# Fitting a minibinder to the oily, charged surface of LYR motif-containing protein 5

How do you cover a surface that is both greasy and positively charged? This site on LYR motif-containing protein 5 mixes leucines and aromatic rings with lysines and arginines, spread over helices and a short loop. A binder has to shield the hydrocarbon from water without stranding the charges, which need either water or a polar partner.

The target sequence: MAGNMRPQVIQLYKTLLHLGKDYPKGYDYFRGKLKAAFLKNKDVRDEKEIELLLGRGQYIVKELEALYMLKKYRTLKRRYYPN

The starting design, a 94-residue minibinder: EEKLIEKITIGDSEYTLEVIVNKKTLTITLYEDGKKIFEKTYENKSKKKNKEFSKEEIADKVLKAAGIGFFELSISGIQPFGLTELVLKFLLSQ

Here is the predicted structure of the unmutated complex.
Amino acid sequence: MAGNMRPQVIQLYKTLLHLGKDYPKGYDYFRGKLKAAFLKNKDVRDEKEIELLLGRGQYIVKELEALYMLKKYRTLKRRYYPN
Amino acid sequence: EEKLIEKITIGDSEYTLEVIVNKKTLTITLYEDGKKIFEKTYENKSKKKNKEFSKEEIADKVLKAAGIGFFELSISGIQPFGLTELVLKFLLSQ
Repeated sequence: MAGNMRPQVIQLYKTLLHLGKDYPKGYDYFRGKLKAAFLKNKDVRDEKEIELLLGRGQYIVKELEALYMLKKYRTLKRRYYPN
Repeated sequence: EEKLIEKITIGDSEYTLEVIVNKKTLTITLYEDGKKIFEKTYENKSKKKNKEFSKEEIADKVLKAAGIGFFELSISGIQPFGLTELVLKFLLSQ
């Protein structure tokens, strides 16, 4: 990744690692796939391409958070409002 | 055998969530414009005779498969827009 965006790339990686702790196939699996994806793109230098990749990464964060919140909501609903 | 389908259109793409359930298996499939882009099958691990997947179990497995599929597709370069909305539609139909 280009040096101008290194802090953003590092922060995205850390955020995704944190989200991987709740991944259904396990943290080790998630971390391995995530590391491979970041290594695949490590030599990308074009600023616009890096911005696109960062945007895609932020979308992944938001969608994983939404799916995790849906799971949490269903668990709470069953506990407090059983049908 | 029961087949449950939810569809959504995002931009020019149509996404379909298909859930097929029988006594032995629960299969969750995501299509993009008719093309299968993700599939996950769960086996019924109940040892009781004729025990079927419950509605709650089906919903839980659909959420689990969505999380797996979303991440795997996304890191491979396929962005399954609308997957969360499809899952919501499925859950609300239960």

The binder meets the site with helix 1, helix 2 and the loop between them. Each mutant below is made from the best design so far, the incumbent. All the structures and effects described come from computer models, and none has been checked at the bench.

## Helix 1 and the target's aromatic patch

The first mutant changes F to Y at position 71, and it is predicted to bind worse. In the incumbent, this helix 1 phenylalanine nestles against the target's Y23, F30, K33 and L34. With tyrosine, the model finds no reliable bound arrangement, so there are no new contacts to inspect. A hydroxyl needs both space and a hydrogen-bond partner, and this largely oily patch may not supply them.

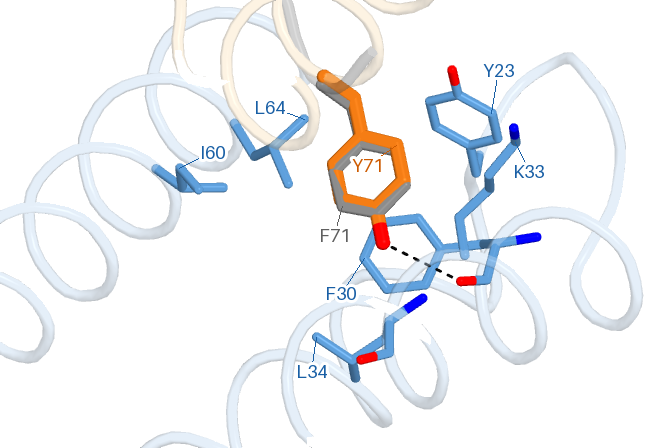
F to Y at position 71, with the old side chain in gray, the new one in orange and the target's residues, including Y23, F30, K33 and L34, in blue. Each close-up shows one of several predicted models, with close polar atoms joined by dashes; the description keeps to bonds found in a majority of the models.

Changing F to I at position 71 also brings a predicted loss. Isoleucine keeps the position hydrophobic, but it is shorter and branches close to the backbone, and again the model cannot place the mutant with confidence. Greasiness alone seems insufficient beside the target's Y23 and F30, where a flat ring probably fits more closely.

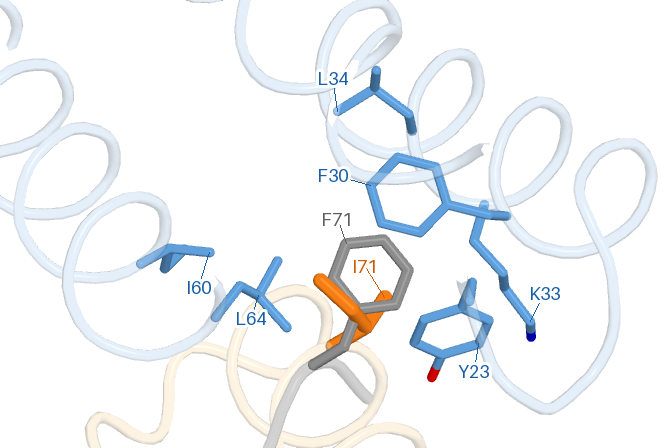
F to I at position 71, beside the target's Y23, F30, K33 and L34.

One helical turn along, the mutant with I to L at position 75 is predicted to bind worse. The original isoleucine rests on the target's K33 and A37, while the leucine version yields no trustworthy complex. The two side chains have the same atoms, differently branched, which suggests that shape matters here.

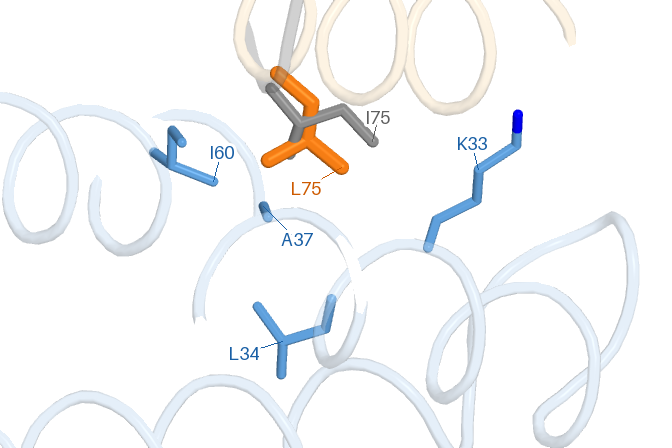
I to L at position 75, with the target's K33, L34, A37 and I60.

Editing E to F at position 72 gives a predicted loss. This helix 1 glutamate forms a salt bridge with the target's K25 and a hydrogen bond with its Y29. Where the mutant would sit is uncertain, but a phenyl ring can make neither interaction, a likely reason for the decline.

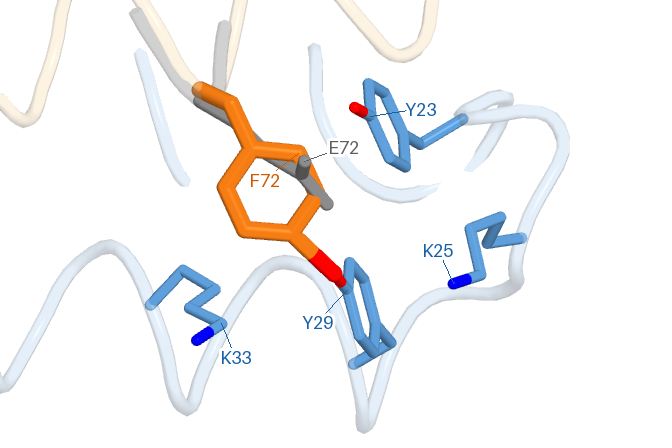
E to F at position 72, near the target's Y23, K25, Y29 and K33.

## Along both binder helices

On helix 2, changing L to S at position 91 leaves predicted binding about the same. The leucine lies against the target's R74, whereas the small serine only grazes its L70. Elsewhere, the binder's S74 gains a backbone hydrogen bond with the target's R56. Either the leucine contributes little or the new bond offsets its removal. The starting design remains the incumbent.

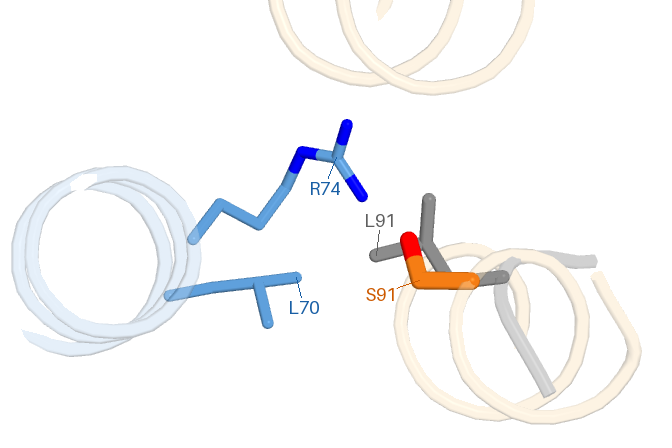
L to S at position 91, with the target's L70 and R74.

With L to Y at position 91, the design is predicted to bind worse. No dependable complex emerges to show what replaces the leucine's contact with the target's R74. Since serine is tolerated, the trouble is more plausibly the bulk of the ring than its hydroxyl.

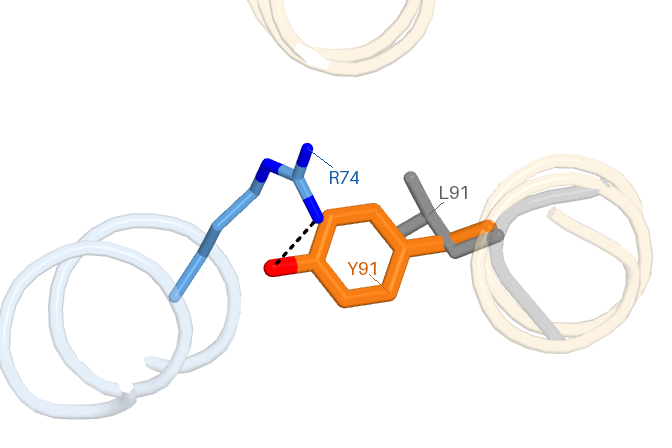
L to Y at position 91, next to the target's R74.

Back on helix 1, E to D at position 72 makes no appreciable difference to predicted binding. The shorter acid keeps the salt bridge with the target's K25 and the hydrogen bond with Y29, and adds a hydrogen bond to Y23. Meanwhile, the binder's I75 loses contact with the target's K33. The carboxylate appears to matter more than its reach, and the edit is not kept.

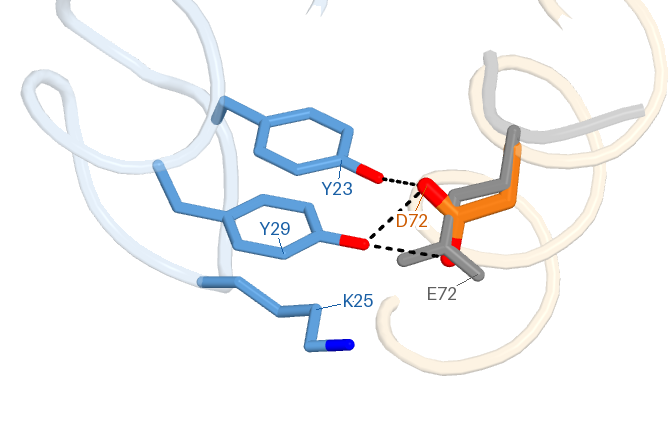
E to D at position 72, among the target's Y23, K25 and Y29.

The mutant carrying A to M at position 66 is predicted to bind about as well as the incumbent, which stays in place. Both side chains merely brush the target's L67 from helix 1, so the extra length apparently finds nothing useful to cover. The binder's T84 trades its contact with the target's L67 for one with the target's A66, and gains a backbone hydrogen bond with E63.

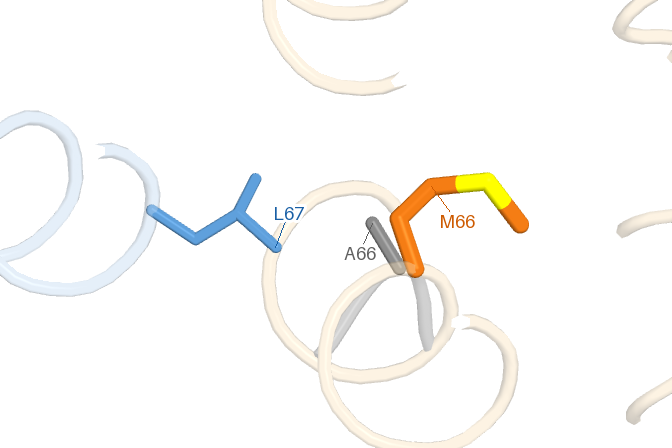
A to M at position 66, beside the target's L67.

A predicted loss follows from F to R at position 70. This helix 1 ring lies against the target's Y59, I60, E63 and L64. Arginine could in principle pair with E63, but the model gives no convincing placement for the mutant. Putting a flexible, charged side chain beside I60 and L64 probably costs more than such a pairing could repay.

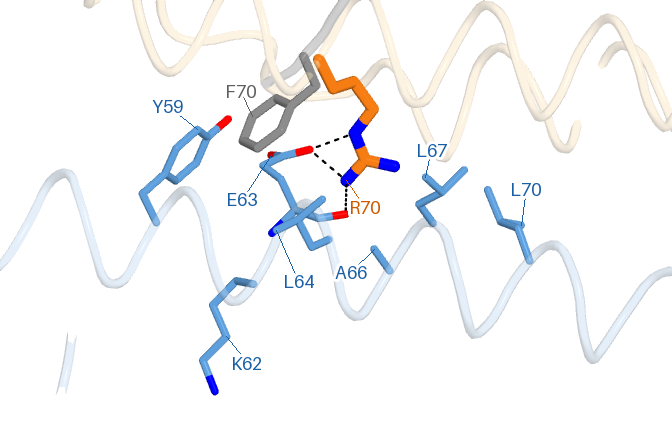
F to R at position 70, with target residues including Y59, E63, L64 and L67.

Changing K to V at position 64 produces a predicted gain, and this mutant becomes the incumbent. Both the old and new helix 1 residues touch P24 in the target's loop, so the contacts alone do not explain it. A compact hydrocarbon may suit the proline ring, and shedding a positive charge could help near the target's K71.

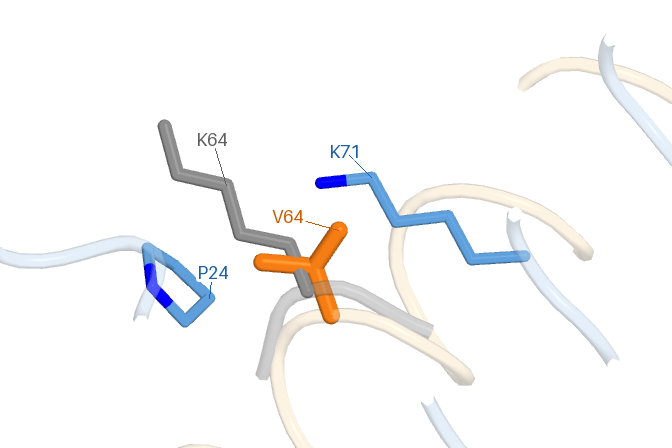
K to V at position 64, with the target's P24 and K71.

## Around the target's Y59 and E63

In the binder's loop, Q to E at position 79 leads to a predicted loss against the new incumbent. Glutamine only skims the target's R56 and Y59, while glutamate forms a salt bridge with R56. Elsewhere, however, the binder's E56 loses a backbone hydrogen bond with the target's R74. The new ion pair may not make up for that, particularly as charges must give up some water to meet.

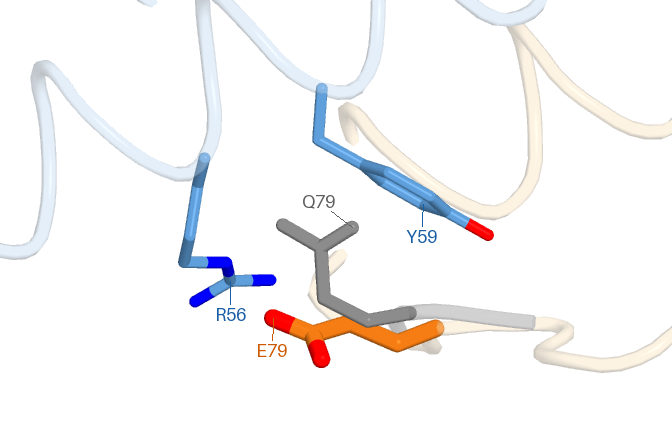
Q to E at position 79, near the target's R56 and Y59.

The mutant with F to Y at position 70 is predicted to bind worse. Tyrosine touches the same target residues, Y59, I60, E63 and L64, and the binder's L63 even gains a contact with the target's R74. The contacts offer no clear cause, though the hydroxyl makes no hydrogen bond to the target and may be costly to tuck away.

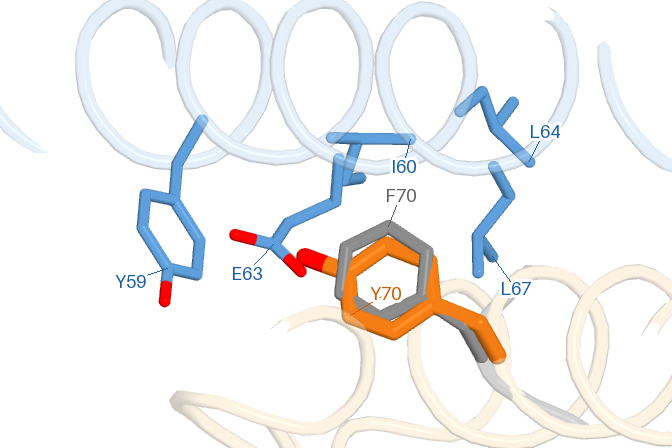
F to Y at position 70, against the target's Y59, I60, E63 and L64.

Editing L to I at position 83 brings a large predicted gain, and it joins V64 in the incumbent. The helix 2 leucine has no consistent contact with the target, and isoleucine only just reaches the target's E63. Nearby, the binder's Q79 now settles against the target's Y59. So little direct contact hardly accounts for the size of the gain. Branching near the backbone may instead help position the neighbouring loop.

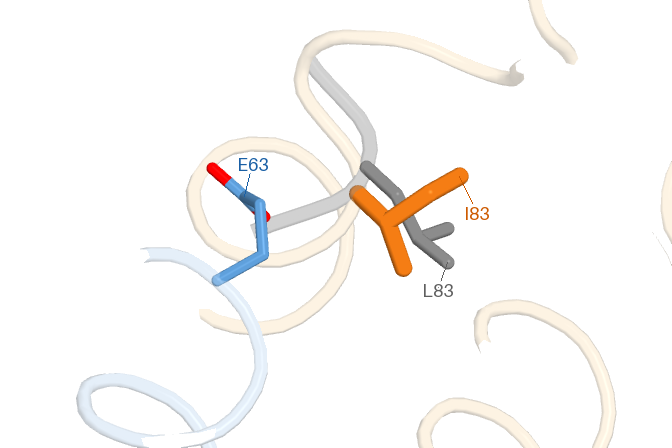
L to I at position 83, beside the target's E63.

With F to H at position 70, the design is predicted to bind far worse. Histidine still meets the target's Y59, I60 and E63, but no longer L64. The binder's loop also loses two links to the target's Y59, the Q79 contact and a backbone hydrogen bond from G82. On helix 1, E72 loses a hydrogen bond to the target's Y23, while the binder's A66 gains contact with the target's L67. A smaller, more polar ring seems to cover this patch poorly, with effects that spread to its neighbours.

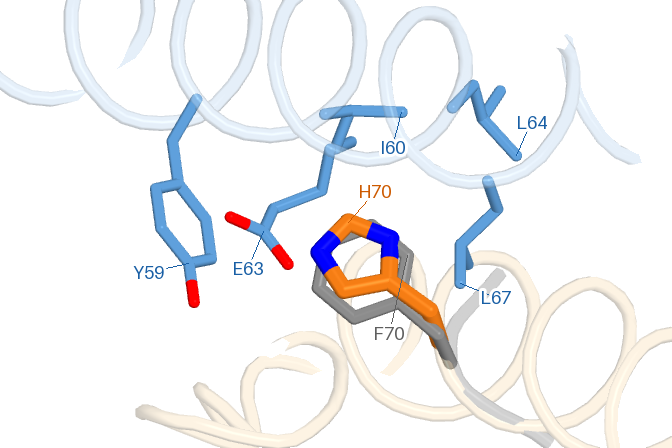
F to H at position 70, with the target's Y59, I60, E63 and L64.

## Helix 1 beside the target's Y23 and P24

Changing F to A at position 71 causes a large predicted loss. In the current incumbent, the ring contacts the target's Y23, F30, K33 and L64. The alanine mutant cannot be placed reliably, and its lone methyl group would presumably leave a hollow among those residues. Together with the tyrosine and isoleucine results, this points to a space suited to a plain phenyl ring.

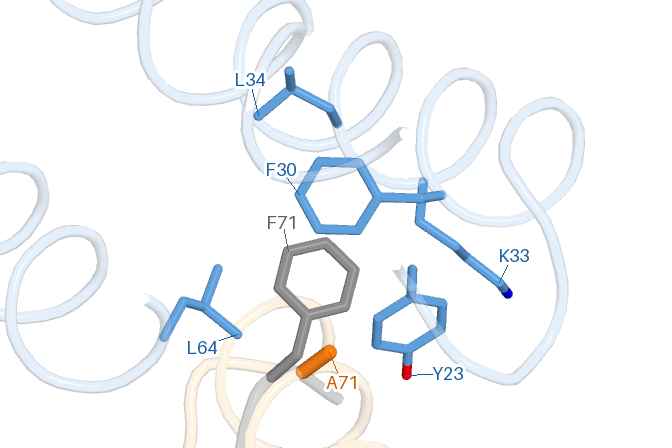
F to A at position 71, among the target's Y23, F30, K33, L34 and L64.

The mutant bearing V to F at position 64 is predicted to bind much worse. Phenylalanine touches the target's P24 as valine does, and the binder's F71 picks up the target's L34. But hydrogen bonds disappear on either side: a backbone one between the binder's E56 and the target's R74, and another between the binder's E72 and the target's Y23. The large ring may nudge helix 1 out of place, consistent with compact valine also outdoing lysine.

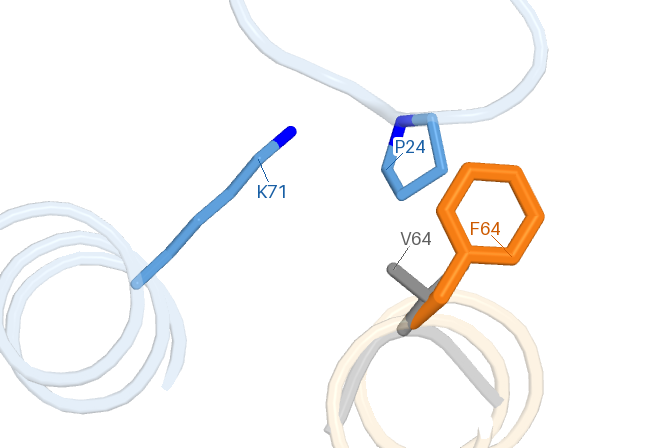
V to F at position 64, near the target's P24 and K71.

After G to I at position 67, the design is predicted to bind better and takes over as the incumbent. Glycine, with no side chain, makes only glancing contact with the target's Y23, L64 and L67. Isoleucine reaches out from helix 1 to lie against the target's Y23, P24, L67 and Y68. On helix 2, I83 gains a backbone hydrogen bond with the target's E63, and T84 meets the target's L67. The same hydrogen bonds are lost as in the previous mutant, but filling a hydrophobic gap probably outweighs them here.

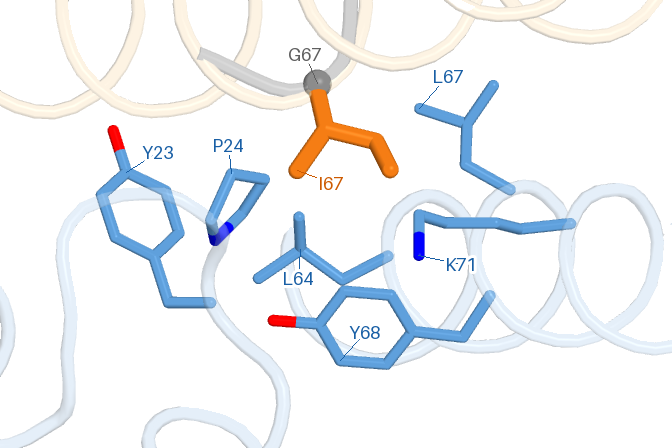
G to I at position 67, with target residues including Y23, P24, L67 and Y68.

Going from I to Y at position 67 results in a predicted loss. Tyrosine makes a hydrogen bond to the backbone of the target's L19 and keeps contact with Y23, P24 and L67, exchanging Y68 for L64. The contacts just gained by the binder's I83 and T84 vanish. The longer ring may win its hydrogen bond at the expense of helix 2's fit, and isoleucine stays.

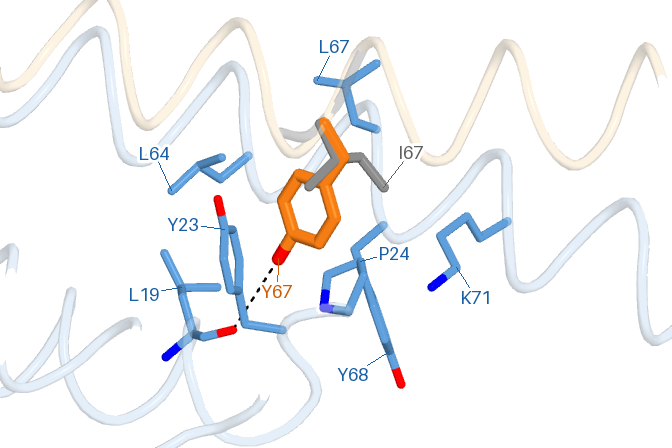
I to Y at position 67, with target residues including L19, Y23, P24, L64, L67 and Y68.

## The whole interface

The best design carries K to V at position 64, G to I at position 67 and L to I at position 83. It is predicted to bind far better than the starting design, and its interface is modelled with confidence.

The final sequence: EEKLIEKITIGDSEYTLEVIVNKKTLTITLYEDGKKIFEKTYENKSKKKNKEFSKEEIADKVLVAAIIGFFELSISGIQPFGITELVLKFLLSQ

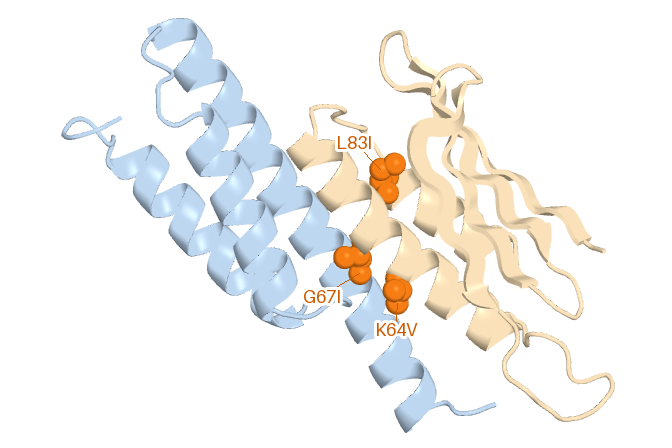
The final complex, with the target in pale blue, the binder in pale orange and the side chains that differ from the start as orange spheres.

The predictions favor a closely fitted hydrophobic face on the binder's helix 1. Phenylalanine is preferred at position 70, against the target's Y59, I60, E63 and L64, and at position 71, against its Y23, F30 and K33. Around those rings, branched hydrocarbons do best among the residues tried: valine at 64 on the target's P24, isoleucine at 67 between its loop and its L67 and Y68, and isoleucine at 75 by its K33 and A37. Isoleucine is also strongly favored at 83 on helix 2, perhaps for how it seats the adjoining loop.

Acids meet the target's positive charges. Either glutamate or aspartate serves at position 72 opposite the target's K25, and the binder's E56 and D60, never edited here, pair with the target's R74 and R78.

The models disfavor polar or charged replacements for the two phenylalanines, smaller side chains at 71, and the aromatic rings tried at 64, 67, 72 and 91. Nor does an extra salt bridge or hydrogen bond assure a predicted gain, as glutamate at 79 and tyrosine at 67 show, so each new contact is best weighed against what shifts elsewhere on the interface.